# Side-chain swaps in a minibinder against an ECF sigma factor

The target is an RNA polymerase sigma-70 factor of the ECF subfamily from Prolixibacteraceae, or possibly one domain of it. Its site is mostly helical, with hydrophobic patches among charged side chains.

Target sequence: MTTGEFEQLIAKQKDKLYRFAFSILKNNEDAQDAVQELVVKLWGNKKSLDKTRNLESYCLNTLKNHCFDLLRKEKHKIDYQNSNVHNVAIDPDLENLDLVEKLRHELQNLPRQQRLAVELKDFQGYNYEEISEILEQSINAVRTNVSRGRKKLHEIFKEELKYADYI

Starting binder, 66 residues: SLSPREKFDRLYARMVELRASSDPKERKFGFAFVTLANVHEDAGDTSDETLRFLVRLARSILEALA

In silico complex, binder last:
């Protein structure tokens, strides 16, 4: 893989990588750092990328493993420091383009495995087999998590529809 | 005099096209819209109220992209 090919791969994937890291880490700076660290790692091994059958899935799986390593370290810090991360309730203003941002924000309130499955399926367009490989879960587990996550999102947006003017 | 279903179907097809766009911003909006549509469909929520909401959202997206 040439330098130019690598740069095109990263430019094409960068938004997907950031969104996926944020779905795990729930912190913008940590997600940016995790993606930068992944890019450095991939650059150092770019010859091996030519042999990878599904390069997008490989990158996402590698990023997932790195992010979970970071969470284990943060968990030790949280236990030691007793600090909390809060999600603030969002007012149901659905008339502006911030609905896209609200949907992504509510995605972050889902239980982790549902959140990751919905992110990959609905926001990034991967099929169930690809998601099974990325998350290292059975296809049935992925299907269940997608269904459960979608149901919770529906409950949120169905409730907000009651308070918005749609006529 | 299109029904809410007919209006939705036309705009849904347009939103699906955005998912294949070369523009990352268009892809972001296309995937977000289709996600919400899938969320409601999986729940069996296909009422005229829901369809009118999705139609309004799709129109707002298209205006922002114009």
């Amino acid at each position: 893989m040439t330098t130019g090919e690598f740069e095109q791969l990263i430019a094409k994937q960068k938004d997907k990588l950031y969104r996926f890291a944020f779905s795990i880490l729930k912190n913008n700076e940590d997600a940016q750092d995790a993606v930068q660290e992944l890019v450095v790692k991939l650059w150092g091994n770019k010859k091996s990328l030519d042999k990878t059958r599904n390069l997008e899935s490989y990158c996402l799986n590698t990023l997932k493993n790195h992010c979970f390593d970071l969470l284990r370290k943060e968990k030790h810090k949280i236990d030691y420091q007793n600090s909390n991360v809060h999600n603030v309730a969002i007012d149901p203003d659905l008339e502006n383009l911030d609905l896209v941002e609200k949907l992504r924000h509510e995605l972050q309130n889902l239980p982790r495995q549902q959140r990751l499955a919905v992110e990959l399926k609905d926001f990034q367009g991967y099929n169930y087999e690809e998601i099974s490989e990325i998350l290292e879960q059975s296809i049935n587990a992925v299907r269940t998590n997608v269904s459960r996550g979608r149901k919770k999102l529906h409950e949120i947006f169905k409730e907000e529809l009651k308070y918005a003017d749609y006529i | 005099s299109l029904s809410p279903r007919e209006k939705f179907d036309r705009l849904y097809a347009r939103m699906v096209e955005l998912r294949a766009s070369s523009d990352p911003k268009e892809r972001k909006f296309g995937f977000a819209f289709v996600t919400l549509a899938n969320v409601h469909e999986d729940a069996g929520d296909t009422s005229d109220e829901t369809l009118r909401f999705l139609v309004r959202l799709a129109r707002s997206i298209l205006e922002a992209l114009a």

The binder's helix 2 makes most of the contacts, running from target V100 and F123 to R150 and H154, while helix 3 meets target L97, L99 and L161. All structures and binding outcomes here come from computation, not measurement. Each round is compared with the baseline, the best design up to that point.

Round 1. A32F enlarges a helix 2 alanine that rests on target V100. The swap leaves predicted affinity about unchanged and is not kept. The ring also reaches target L99 and L103, but binder D42 loses its salt bridge to target R150, possibly offsetting that packing.

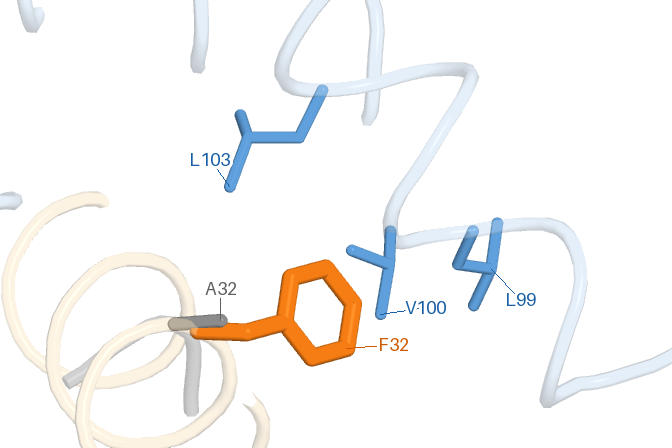
A32F beside target L99, V100 and L103, with the old side chain gray, the new one orange and target residues blue. Here and below, any dashes link polar atoms that lie close in one sampled model; the description keeps to bonds found in a majority of the models.

Round 2. H40F replaces a helix 2 histidine lying against target H154. It is predicted to be a large improvement and becomes the baseline. F40 contacts target H154, F157 and K158, and binder E49 and T50 now meet target L161. A nonpolar ring probably suits this partly aromatic patch better than a polar one.

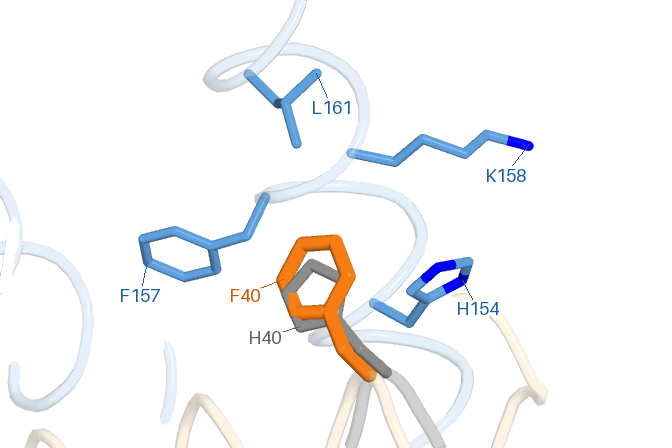
H40F with target H154, F157, K158 and L161.

Round 3. F40E changes that ring, while in helix 3 T50I alters a contact with target L161 and I61F a marginal one with V100. This variant is expected to bind far less tightly than the baseline and is dropped. No reliable pose emerges. Charge at position 40 is a plausible cause, though the swaps are not separated.

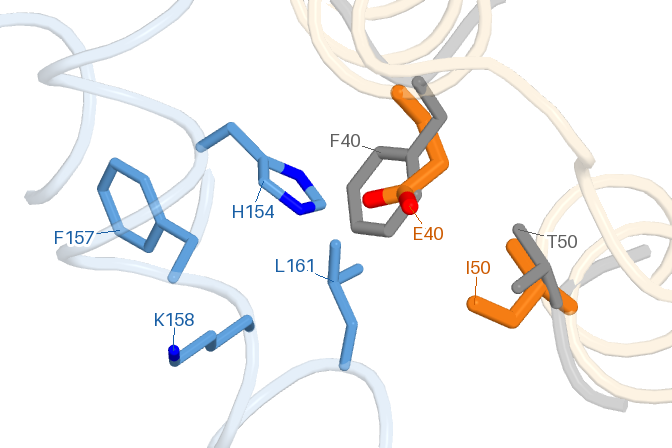
F40E and T50I with target H154, F157, K158 and L161.

Round 4. A32L returns to the alanine on target V100. The computed verdict is an impaired binder, so A32 stays. Leucine adds target L103, but binder E49 and T50 lose target L161. Since phenylalanine is tolerated here, shape may matter more than bulk.

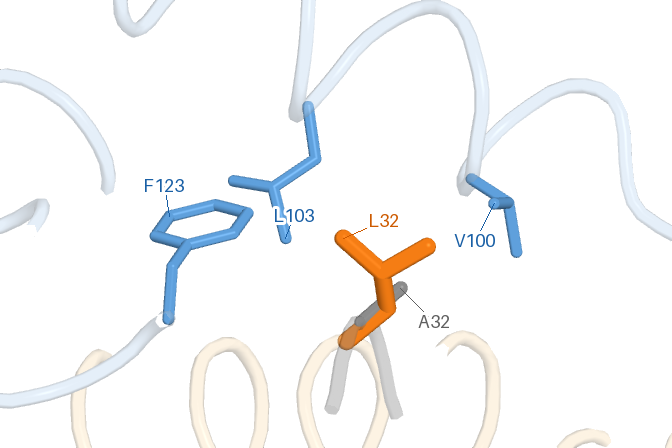
A32L with target V100, L103 and F123.

Round 5. T35H replaces a helix 2 threonine that touches target L103, D122 and F123 and hydrogen-bonds to the D122 backbone. The predicted outcome is a loss of binding, and T35 stays. Histidine keeps those neighbors and still bonds to D122, but the backbone bond goes, suggesting that threonine's short reach fits better.

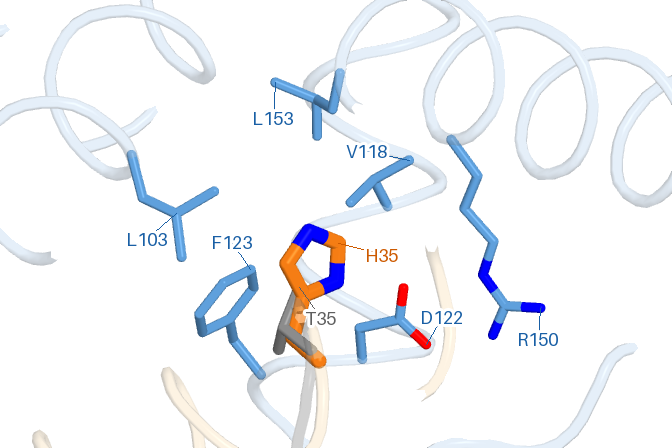
T35H with target L103, D122 and F123.

Round 6. F40D puts an acid in place of the ring against target H154, F157 and K158. This sharply lowers predicted affinity, and the baseline holds. The binder can no longer be placed with confidence, probably because aspartate both removes packing and is costly to bury.

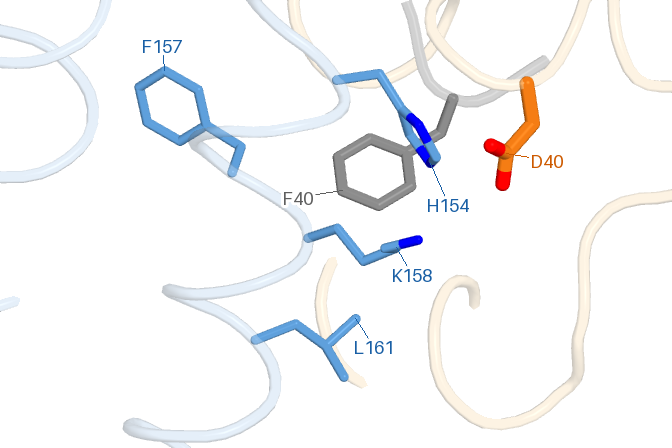
F40D, laid onto the earlier design's pose, with target H154, F157, K158 and L161.

Round 7. L57F changes a helix 3 leucine touching target N96 and L99. It is a predicted improvement and is carried forward. F57 lies on target L99 and V100, plausibly a better hydrophobic match. Binder L36 gains target L103 and binder F53 gains E160, while binder E49 and T50 slip away from target L161.

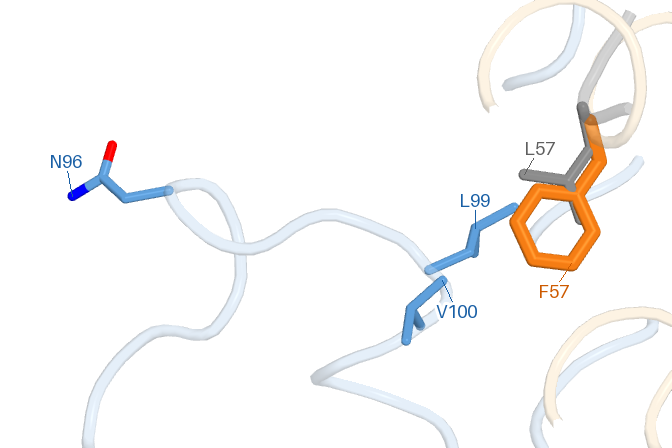
L57F with target N96, L99 and V100.

Round 8. V39L, F40V and D45E all surround target H154. Binder V39 also touches target R150 and L153, F40 reaches F157, K158 and L161, and loop residue D45 hydrogen-bonds to the histidine. The variant is expected to bind much more weakly and is set aside. Its placement is uncertain, and no single swap can be blamed.

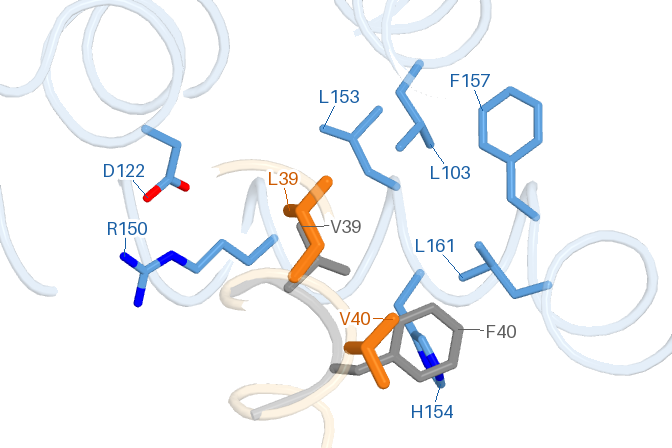
V39L and F40V with target R150, L153, H154 and F157.

Round 9. F31N removes a helix 2 ring from target F123 and Q124, A32L enlarges the contact with V100, and F53A removes a helix 3 ring from L99, E160 and L161. The modelled verdict is a weaker binder, and none is kept. N31 hydrogen-bonds to the target F123 backbone, L32 adds target R104 and F123, and A53 retains only L161. Binder K28 also loses target V100. Round 4 suggests that A32L contributes.

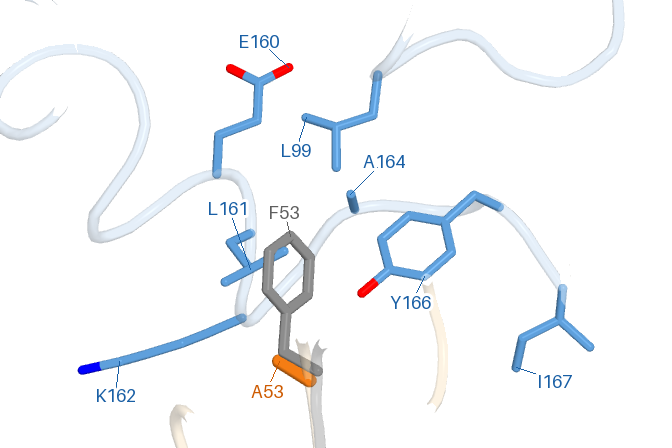
F53A with target L99, E160, L161 and K162.

Round 10. F53A now comes alone, trimming the ring on target L99, E160 and L161. The computed outcome is no real change in binding, so the baseline stands. Alanine keeps L161, while binder L54 meets that same leucine and binder R56 meets target Y166, perhaps compensating.

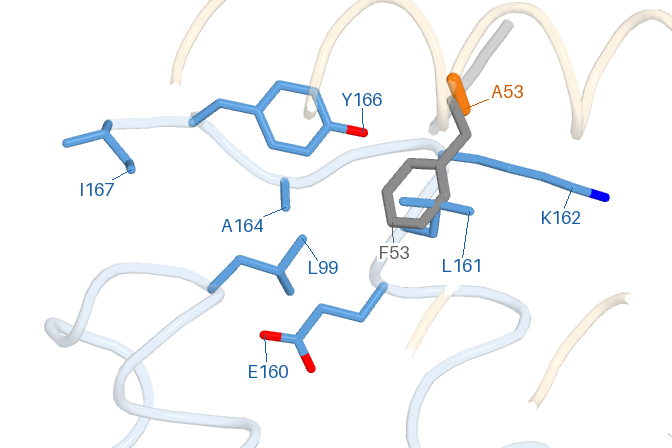
F53A with target L99, E160, L161 and Y166.

Round 11. L36V shortens a helix 2 leucine that touches target L103 and F157. It lowers predicted affinity and is not kept. Valine holds L103 but misses F157, so the position seems to need leucine's length.

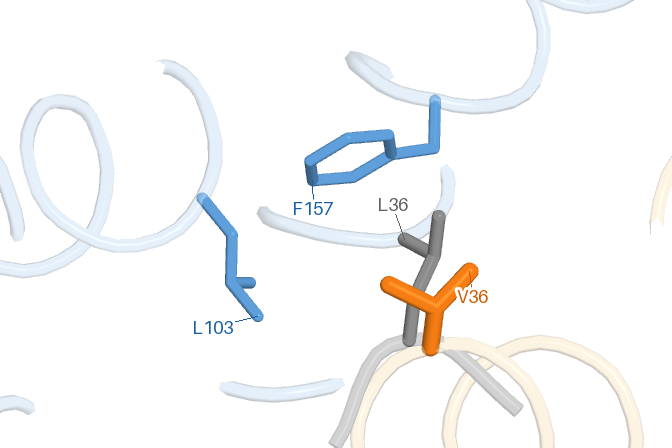
L36V with target L103 and F157.

Round 12. A32L, at target V100, is joined by N38D, which alters a faint helix 2 contact with target D122 and R150, and T50L, which alters another with L161. The combination is predicted to be a large setback and is dropped. Without a dependable pose, contacts cannot explain why it fares so poorly.

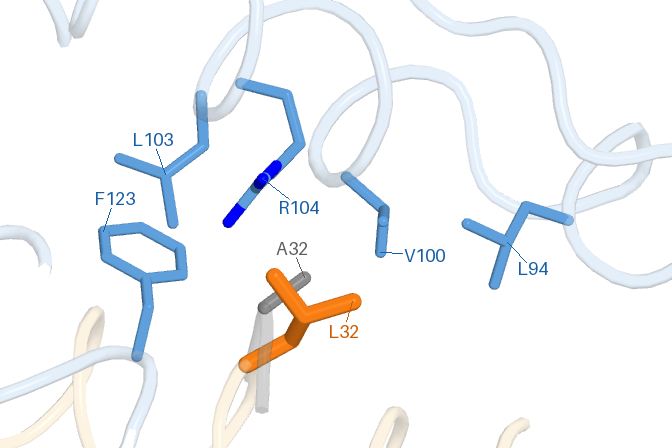
A32L with target V100, L103, R104 and F123.

Round 13. R56N replaces a helix 3 arginine hydrogen-bonded to the backbone of target A164. Taken alone, it is expected to leave binding about as tight as in the baseline, which stays. Asparagine makes no lasting target contact, implying that the bond contributes little.

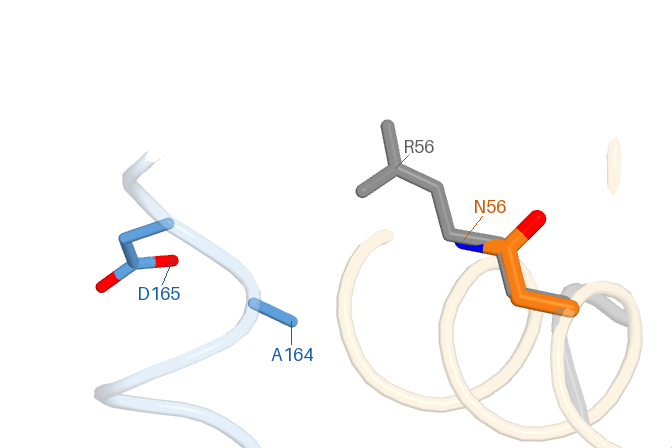
R56N with target A164 and D165.

Round 14. V39K changes the helix 2 valine seated among target R150, L153 and H154. The predicted verdict is a severely impaired binder, so V39 remains. No trustworthy pose is found. A long, positive side chain probably fits poorly in a compact space beside an arginine.

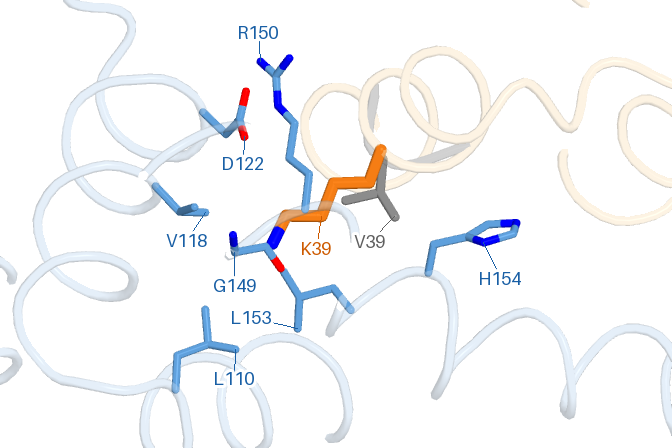
V39K, laid onto the earlier design's pose, with target R150, L153 and H154.

Round 15. F40T exchanges the ring on target H154, F157, K158 and L161 for a small polar group. The modelled outcome is a loss of binding, and F40 stays. Threonine retains only H154 and F157, and the binder shifts. Its D45 and S47 engage target K158, while its K28 loses target V100 and the salt bridge to E101. The ring apparently helps seat the whole helix.

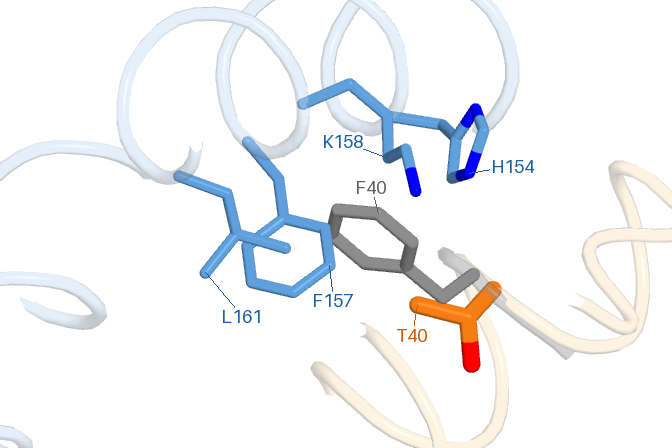
F40T with target H154, F157, K158 and L161.

Round 16. F31E puts an acid in place of the ring on target F123 and Q124. It raises predicted affinity and becomes the baseline. E31 keeps F123 and forms a salt bridge with target R19. The binder's own R19, in helix 1, gains a hydrogen bond to the target D122 backbone. Either new interaction might account for the gain.

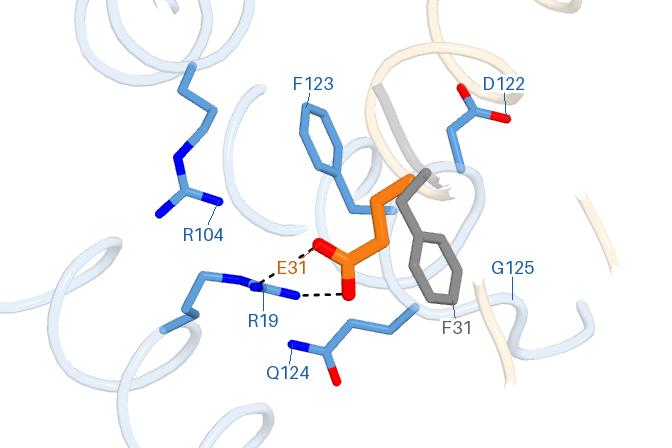
F31E with target R19, D122, F123 and Q124.

Round 17. E31G strips away the side chain touching target R19 and F123. It is predicted to be a wash, and the baseline keeps E31. Glycine only grazes target D122 and F123, and binder T35 loses F123, but binder R19 gains target Q124 and G125 and binder A32 gains F123. The salt bridge looks dispensable, so round 16 may owe more to the ring's removal.

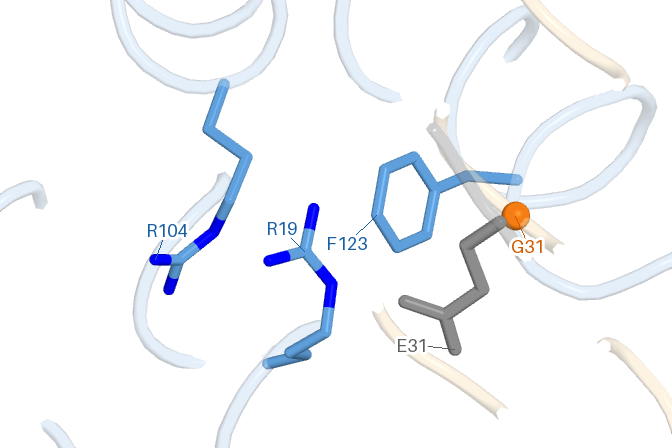
E31G with target R19, R104 and F123.

Round 18. R27E, K28F and E31G remove helix 2 side chains that form salt bridges with target D15, E101 and R19, respectively. Binder K28 also leans on target V100 and R104. The variant is expected to bind more tightly than the baseline and replaces it. E27 touches target K16 and pairs with target R19, F28 nestles among target R19, L94, V100, R104 and F123, and G31 makes little contact. Wider packing and a relocated salt bridge may both help, but neither is isolated.

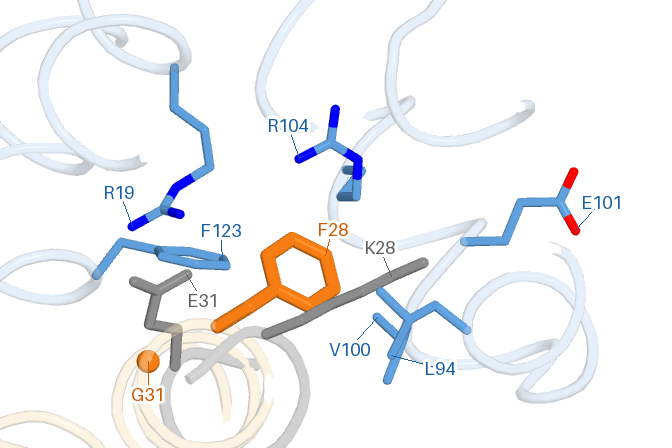
K28F and E31G with target R19, L94, V100, R104 and F123.

The best design overall is the round 18 variant, which differs from the start by R27E, K28F, F31G, H40F and L57F. It is predicted to bind far better than the start, and its interface is modelled with confidence.

Final sequence: SLSPREKFDRLYARMVELRASSDPKEEFFGGAFVTLANVFEDAGDTSDETLRFLVRFARSILEALA

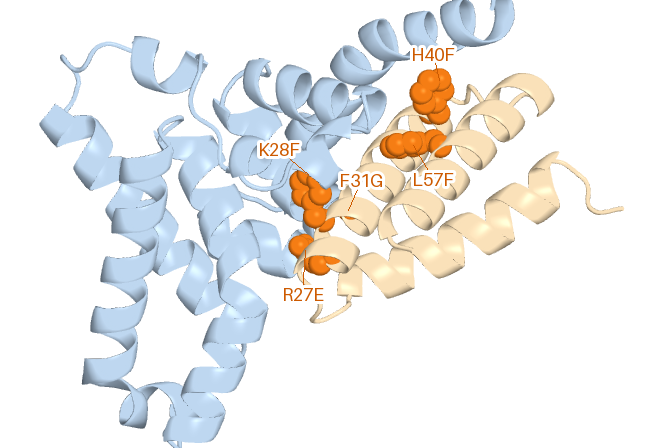
The whole final complex, with the target pale blue, the binder pale orange and side chains that differ from the start as orange spheres.

Against this target, the predictions favor a largely hydrophobic face on helix 2. The clearest preference is phenylalanine at binder position 40, against target H154, F157 and K158. Beside it they favor a compact nonpolar valine at 39, a leucine long enough to reach target F157 at 36, a threonine bonding to the target backbone at 35, and alanine at 32, where phenylalanine is also tolerated. On helix 3 they favor an aromatic at 57 over target L99 and V100, while the side chains at 53 and 56 appear to matter less.

Near target R19 and F123, the predictions favor glutamate or glycine at binder position 31, with an acid at 27 and an aromatic at 28 supported only together and alongside that glycine. They disfavor acidic or small polar residues at 40, lysine at 39, valine at 36, histidine at 35 and leucine at 32.